# A nanobody interface on a putative lactose-specific enzyme IIA

The target is a putative lactose-specific phosphotransferase enzyme IIA component from Amygdalobacter, and the sequence used may be one domain of it. The site is formed by two helical stretches and a short loop, with a mostly nonpolar surface and several acidic side chains.

Target sequence: MDDLELIFCQIIAQAGTAKSNYIEAMRCAREADFAKAESLINEANPAFMKAHEAHRELLVKEADGEKIPFSLLLMHAEDQLNSAEIFKTISEETLATMCTLLAKK

The binder is a 116-residue nanobody (VHH), and its starting sequence is: QVQLVESGGGLVQPGGRLRLSCAASGFTFKYAALQWYRQSPGTERELVAAIIWYTGETDYGDSVKGRFTISRDNAKTTVYLEMNSLKPEDTATYYCSARYGYTEYWGRGTQVTVSS

Modelled complex:
């Protein structure tokens, strides 16, 4: 496995872990289990940051003149990272919304 | 364990002012609502003010709106209730509470007495 493919796979794996935890956090928030929901977000955040760190390695390689070839694996890595970022935001907003609604009761 | 410790209660004359504090400890409460309730003997517990920790959004009971201000200290996990233009009707035991999902935590209360 070449160095680029290792980086792509790391992005996919870390983004996938983060997404899974963000989604499960929203399910816990629906059940008002905020302790578990917040724990899942806190667990997801390091994986999300690792995916971003791996992605930054690609940017550094490109800035150093390395040509990053197009591939479906690269497209999947980019797609998964963006998806993880979206779910991070949505999970946090879901908890804030539930907190506001429960507080008004 | 989560603990809520109220302080700052006491005796004050009508028209006076008082500041209550609620020190919260235990788990971080990013998505918690911190609240002040009050209760006089023979009455039901009344919501006085609430603040959503994450957003900073506040809400007030009708009887205290414009006179009381709830706030928080980001660094100390502490909630404050600034009480101005105090009236004898404000005499009550004031309780700090935290709502975190369906779980509610309560302090022991602090007495506020407004009397001539």
């Amino acid at each position: 496995m070449d160095d680029l493919e290792l980086i792509f796979c790391q992005i996919i794996a870390q983004a996938g872990t983060a997404k899974s935890n963000y989604i499960e956090a929203m399910r816990c928030a629906r059940e008002a289990d905020f302790a578990k929901a917040e724990s899942l977000i806190n667990e997801a955040n390091p994986a999300f940051m690792k995916a971003h760190e791996a992605h930054r390695e690609l940017l550094v390689k490109e800035a150093d003149g390395e040509k990053i070839p197009f591939s479906l694996l690269l497209m999947h890595a980019e797609d998964q990272l963006n998806s993880a970022e979206i779910f991070k935001t949505i999970s946090e907003e879901t908890l804030a919304t539930m907190c506001t609604l429960l507080a008004k009761k | 364990q989560v603990q809520l410790v109220e302080s700052g209660g006491g005796l004050v004359q009508p028209g006076g002012r008082l500041r209550l504090s609620c020190a919260a400890s235990g788990f971080t409460f990013k998505y918690a609502a911190l609240q002040w309730y009050r209760q006089s003997p023979g009455t039901e517990r009344e919501l006085v003010a609430a603040i959503i920790w994450y957003t900073g959004e506040t809400d007030y009971g009708d009887s205290v709106k414009g006179r009381f201000t709830i706030s928080r200290d980001n660094a100390k996990t502490t909630v404050y209730l600034e009480m101005n233009s105090l009236k004898p009707e404000d005499t009550a035991t004031y309780y700090c509470s935290a709502r975190y999902g369906y779980t509610e935590y309560w302090g022991r209360g602090t007495q506020v007495t407004v009397s001539s």

Residues are numbered sequentially along each chain, not by an antibody scheme. All structures and binding effects here are model predictions, and experiments might show something different.

On the target, the site comprises E31, F34, A35 and E38 in one helical stretch, the loop residues A32 and D33, and E92, L95, A96, C99, T100, L102 and A103 in the other helical stretch. In the starting design, Y31 of the binder's CDR1 rests on target F34, E38, E92, L95 and A96, and binder A33 touches target A103. In CDR2, I52 meets target C99 and Y54 meets target A96. In CDR3, R99 lies against target L102, Y100 engages target F34, A35 and E38, and Y102 contacts target A32 and L102.

Each step makes one change to the binder and is compared with the running best, initially the starting design.

## CDR2 and CDR1 on the helical face

I52F comes out behind in the prediction. The isoleucine sits against target C99, whereas the phenylalanine variant has no reliably placed complex. Both side chains are hydrophobic, so the likely difficulty is shape: a rigid ring may not fit where the compact, branched side chain does.

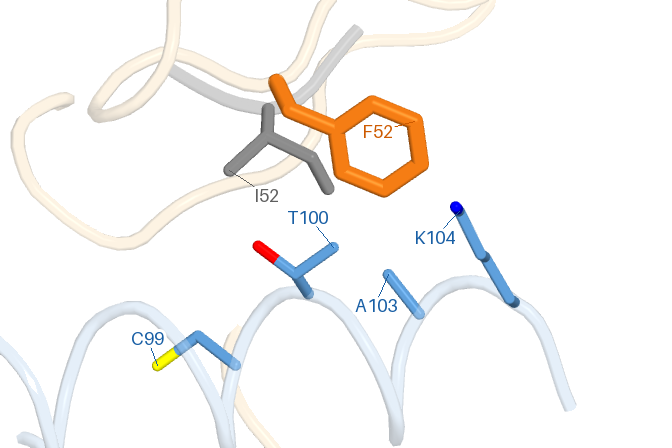
Binder change I52F near target C99, T100, A103 and K104, with the old side chain in gray, the new one in orange and target residues in blue. The close-ups each come from a single predicted structure, whose polar contacts are dashed; the text counts only contacts that most of the models share.

Y31I brings a large predicted loss. The tyrosine bridges both helical stretches, lying on target F34 and E38 on one side and E92, L95 and A96 on the other. With isoleucine, the binder's position becomes uncertain. A shorter aliphatic side chain probably cannot cover the surface that the aromatic ring spans.

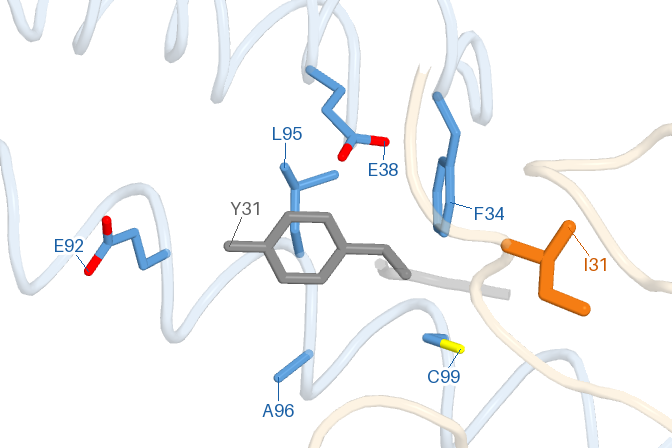
Y31I, with the variant laid onto the earlier design's pose, beside target F34, E38, E92, L95, A96 and C99.

## CDR3 at the edge of the site

T103D scores far above the starting design and becomes the running best. Neither threonine nor aspartate keeps a steady contact with the target, and the only difference elsewhere is that binder Y102 stops leaning on target L102. The contacts do not explain the gain. An effect on the conformation of CDR3 is possible but remains conjecture.

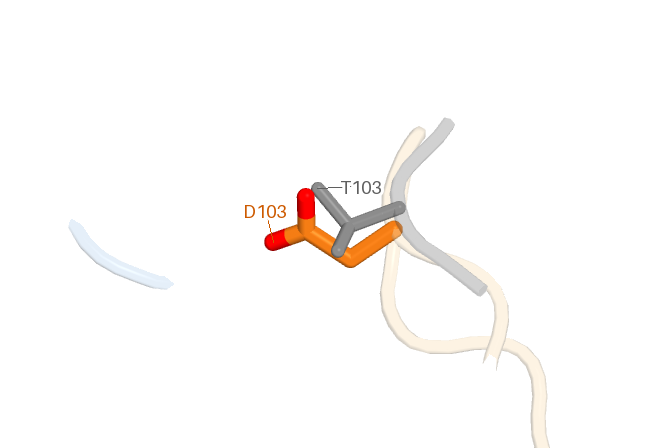
Binder change T103D, with no target residue close enough to be drawn.

R99I leaves the prediction about level and is not carried forward. In the running best, the arginine lies against target L102 and hydrogen-bonds to its backbone, while isoleucine only grazes target L102 and A103. Losing the charge and the hydrogen bond has no evident cost, which suggests that neither contributes much.

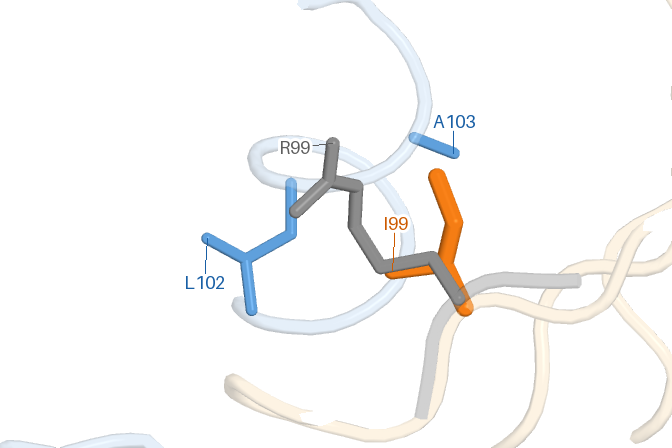
R99I beside target L102 and A103.

## CDR1 around target E38

T28S gives a predicted gain and joins T103D in the running best. The threonine only brushes target E38, whereas serine forms a hydrogen bond with it. Both residues have a hydroxyl that can donate to a carboxylate, but serine lacks the branching methyl group and may therefore reach a suitable geometry more easily.

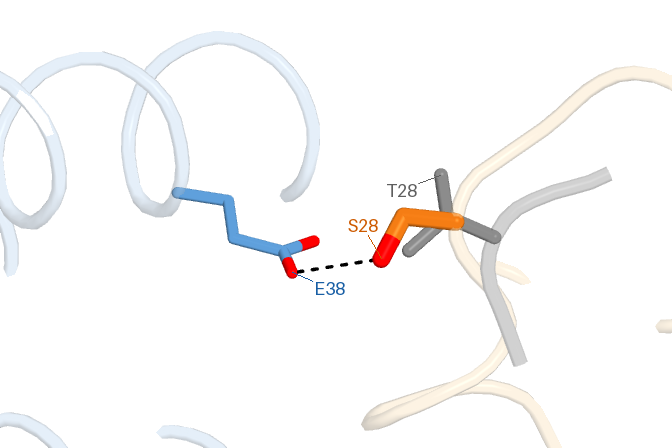
T28S beside target E38.

Y31W scores about the same as the running best, so tyrosine stays. At this stage the tyrosine covers target F34, E38, L95 and A96. Tryptophan retains these and extends to target E92 and C99. Another aromatic ring is evidently tolerated, although its wider footprint brings no predicted advantage.

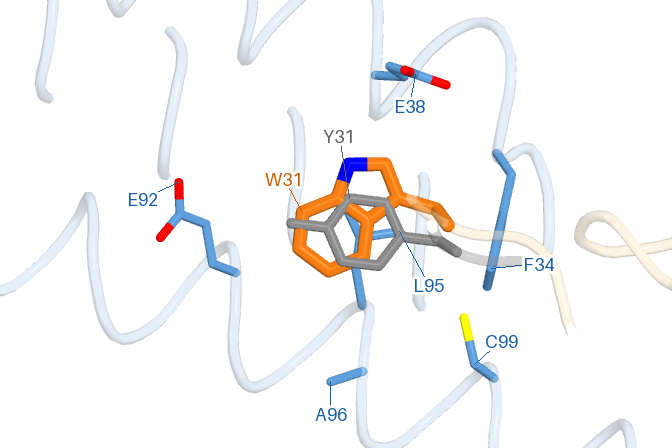
Y31W among target F34, E38, E92, L95, A96 and C99.

S28I falls far behind in the prediction. The serine's hydrogen bond to target E38 cannot be made by an isoleucine side chain, and the variant has no dependable binding pose. A bulkier, branched hydrocarbon is probably a poor neighbor for the charged carboxylate.

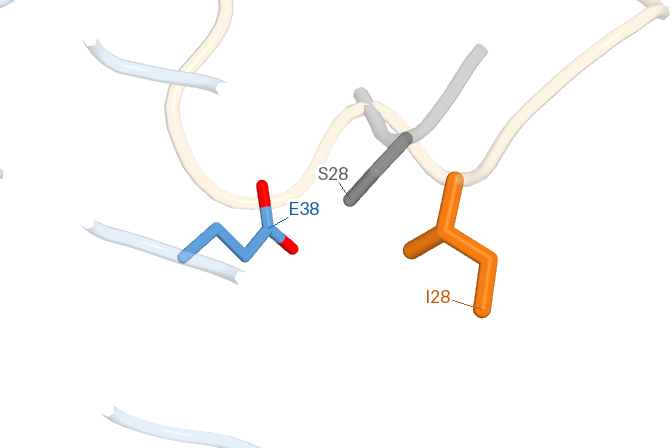
S28I beside target E38.

## Contacts along target A96 to A103

R99K produces neither a predicted gain nor a loss, and arginine is retained. The arginine rests on target L102, which lysine scarcely reaches, and binder I52 picks up a contact with target T100. Taken with R99I, this suggests that position 99 depends little on a particular side chain.

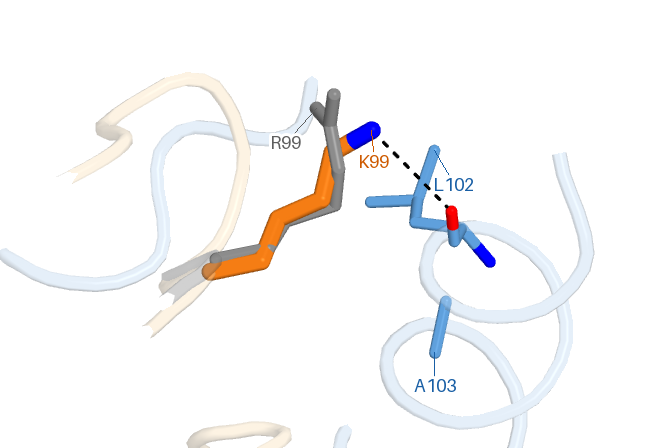
R99K beside target L102 and A103.

Q35L also comes out level in the prediction and is not kept. Glutamine and leucine both make only glancing contact with target A103. Elsewhere, binder I52 gains a contact with target T100 and binder R99 loses its contact with target L102. Position 35 seems too peripheral for a nonpolar replacement to bury much additional surface.

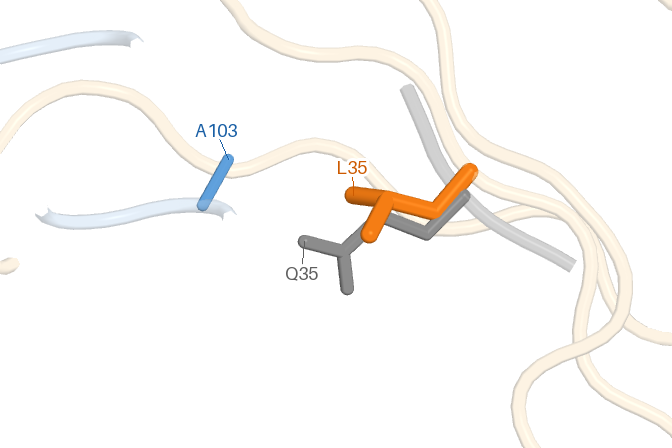
Q35L beside target A103.

Y54L comes out ahead in the prediction and is carried forward with T28S and T103D. The tyrosine, which met target A96 in the starting design, has no steady contact in the design it is changed from, and leucine touches A96 only lightly. In CDR3, binder Y102 gains a hydrogen bond to target D33. The benefit may thus be indirect, with a smaller CDR2 side chain letting the binder settle better against the target loop.

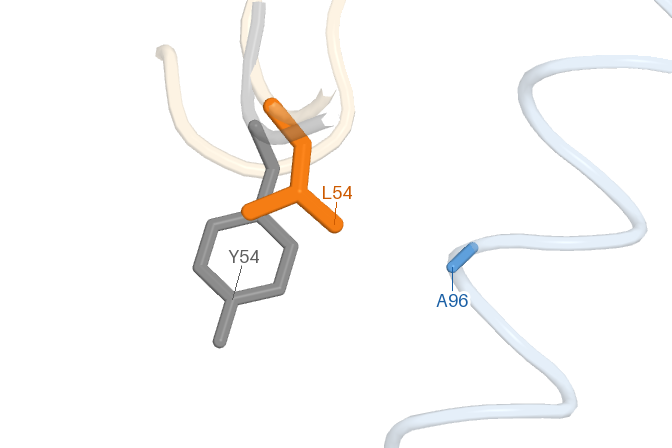
Y54L beside target A96.

## CDR1 and CDR3 along target A32 to E38

S28K scores far below the running best. The serine's hydrogen bond to target E38 disappears, and lysine finds no steady partner on the target. Although lysine could in principle form a salt bridge with glutamate, its long, flexible side chain appears ill suited to a spot that a short hydroxyl serves well.

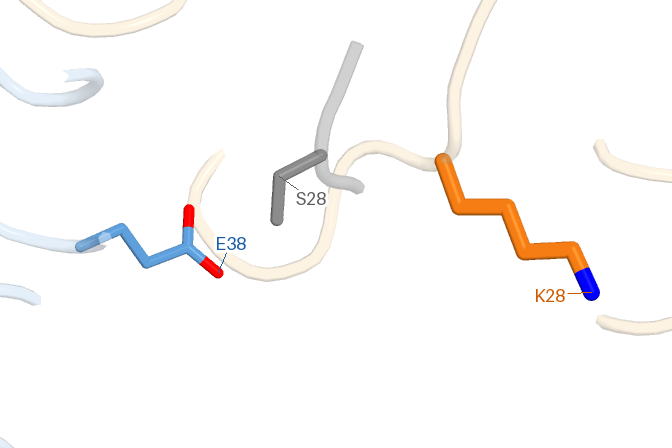
S28K beside target E38.

Y102L results in a predicted loss. The tyrosine lies on target A32 and D33, hydrogen-bonds to D33, and makes a backbone-to-backbone hydrogen bond with A32. Leucine preserves the backbone bond and the packing on A32 but loses the interactions with D33. The loop therefore seems to favor a side chain that offers a polar group to the aspartate as well as a packing surface.

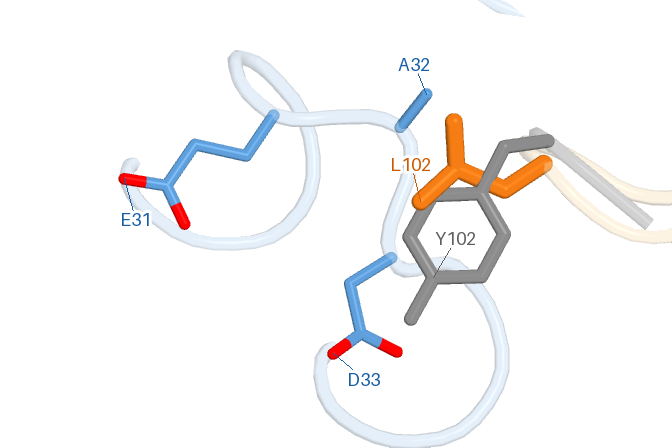
Y102L beside target E31, A32 and D33.

E104D scores on a par with the running best and is not adopted. Neither acidic residue is in steady contact with the target. Shortening this CDR3 side chain while keeping its charge appears to matter little.

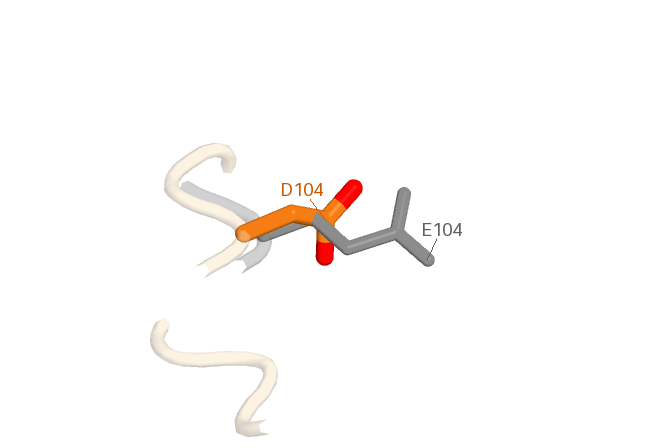
Binder change E104D, with no target residue near enough to be drawn.

G101A leads to a large predicted loss. The glycine sits in light contact with target A32, F34 and L102, and the alanine variant cannot be placed with confidence. There may be no room for even a methyl group, or CDR3 may need a backbone conformation that glycine adopts more readily. Light contact evidently does not mean that a position is free to vary.

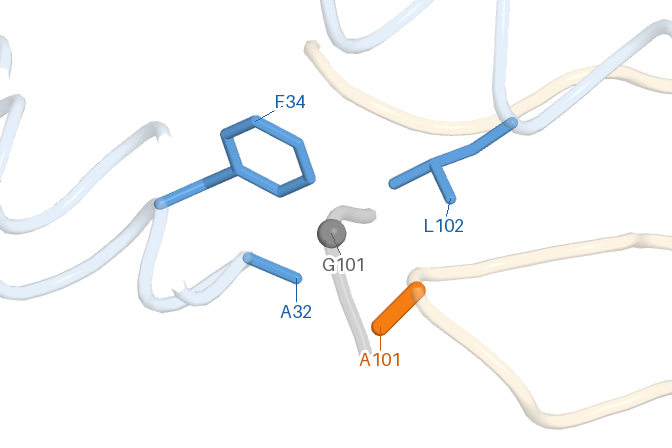
G101A among target A32, F34 and L102.

Y100I comes out far behind in the prediction. The tyrosine rests on target F34 and A35 and hydrogen-bonds to both the F34 backbone and E38, while isoleucine holds no steady contact. The rest of the interface shifts too. Binder Y31 trades target A96 for C99, binder L54 settles onto target A96, and binder R99 leaves target L102. Binder Y102 moves onto target L102 and loses its backbone bond with target A32. This rearrangement suggests that the tyrosine at position 100 anchors the binder through combined packing and hydrogen bonding.

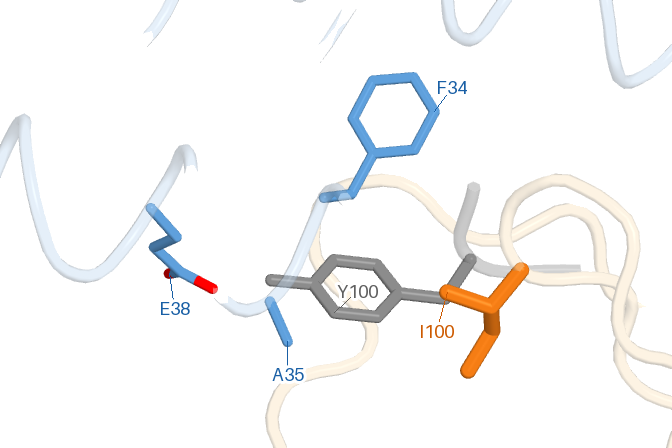
Y100I beside target F34, A35 and E38.

## CDR2 and CDR1 across the two helical stretches

L54F scores below the running best. Phenylalanine presses on target A96 more fully than leucine does, but the hydrogen bond between binder Y102 and target D33 is lost. That bond is present with leucine at position 54 and absent with either aromatic residue. A ring here may shift the binder enough to cost more at the loop than it gains on the helix.

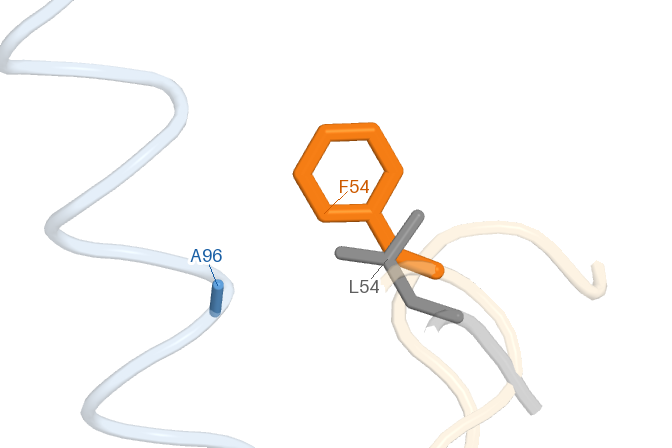
L54F beside target A96.

S28P incurs a large predicted loss. In place of the serine that hydrogen-bonds to target E38, proline offers no donor and restricts the CDR1 backbone, and the binding pose becomes uncertain. Like isoleucine and lysine, it lacks the small hydroxyl side chain that this position appears to favor.

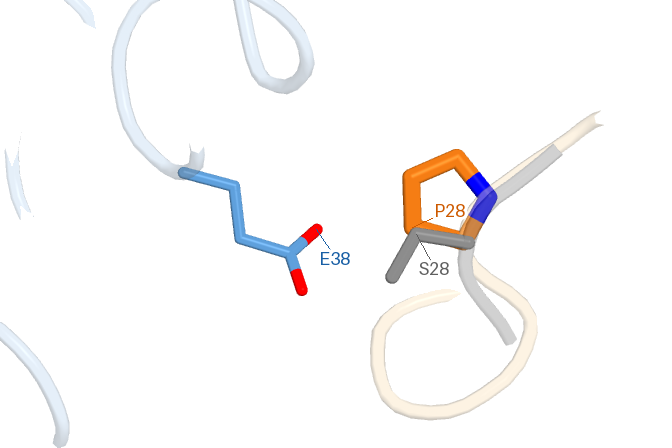
S28P, with the variant laid onto the earlier design's pose, beside target E38.

Y31T ends up far behind in the prediction. The tyrosine covers target F34, E38, L95 and A96, whereas the threonine variant yields no well-defined complex. A hydroxyl alone does not replace the ring. With isoleucine also far behind and tryptophan level, a broad aromatic surface is the likely requirement.

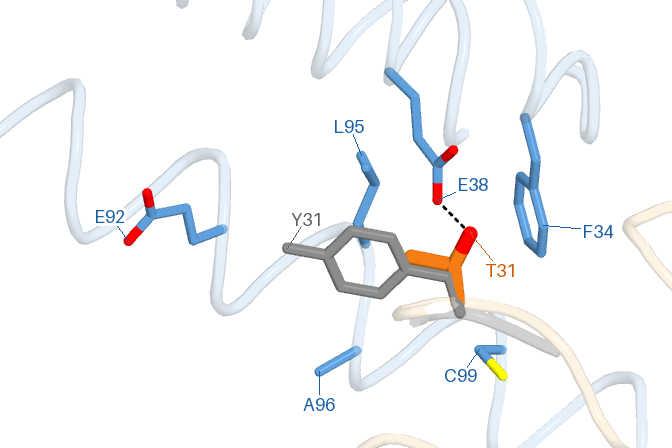
Y31T among target F34, E38, E92, L95, A96 and C99.

## What the predictions favor

The best design overall is T28S+Y54L+T103D. It scores far above the starting design, and its interface is predicted with confidence.

Final sequence: QVQLVESGGGLVQPGGRLRLSCAASGFSFKYAALQWYRQSPGTERELVAAIIWLTGETDYGDSVKGRFTISRDNAKTTVYLEMNSLKPEDTATYYCSARYGYDEYWGRGTQVTVSS

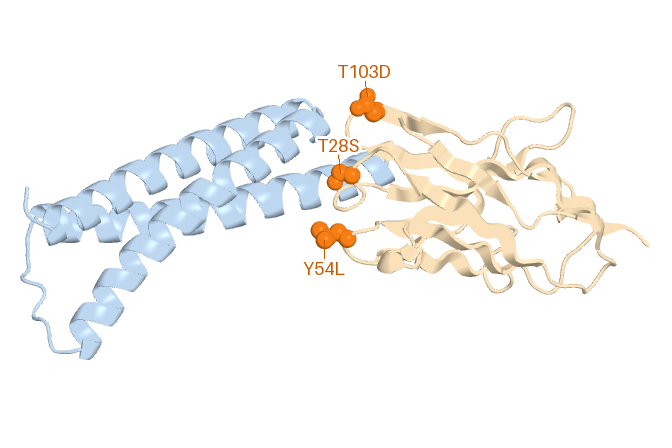
The whole final complex, with the target in pale blue, the binder in pale orange and the side chains that differ from the start as orange spheres.

The predictions favor an interface built around two aromatic binder residues. Position 31 needs a large ring, tyrosine or tryptophan, across target F34, E38, L95 and A96. Position 100 favors a tyrosine that packs against target F34 and A35 while hydrogen-bonding to the F34 backbone and to E38. Around these, the binder does best with serine at 28 to bond with target E38, glycine at 101, and tyrosine at 102 to engage target A32 and D33.

In CDR2, the predictions prefer aliphatic side chains of moderate size: isoleucine at 52 against target C99, and leucine at 54 near target A96. Aspartate is strongly favored over threonine at binder position 103, for reasons the contacts do not reveal. Binder positions 35, 99 and 104 tolerate the replacements tried.

The changes to avoid, according to the predictions, are smaller nonaromatic residues at binder positions 31, 100 and 102, aromatic rings at 52 and 54, isoleucine, lysine or proline at 28, and even the added methyl group of alanine at 101.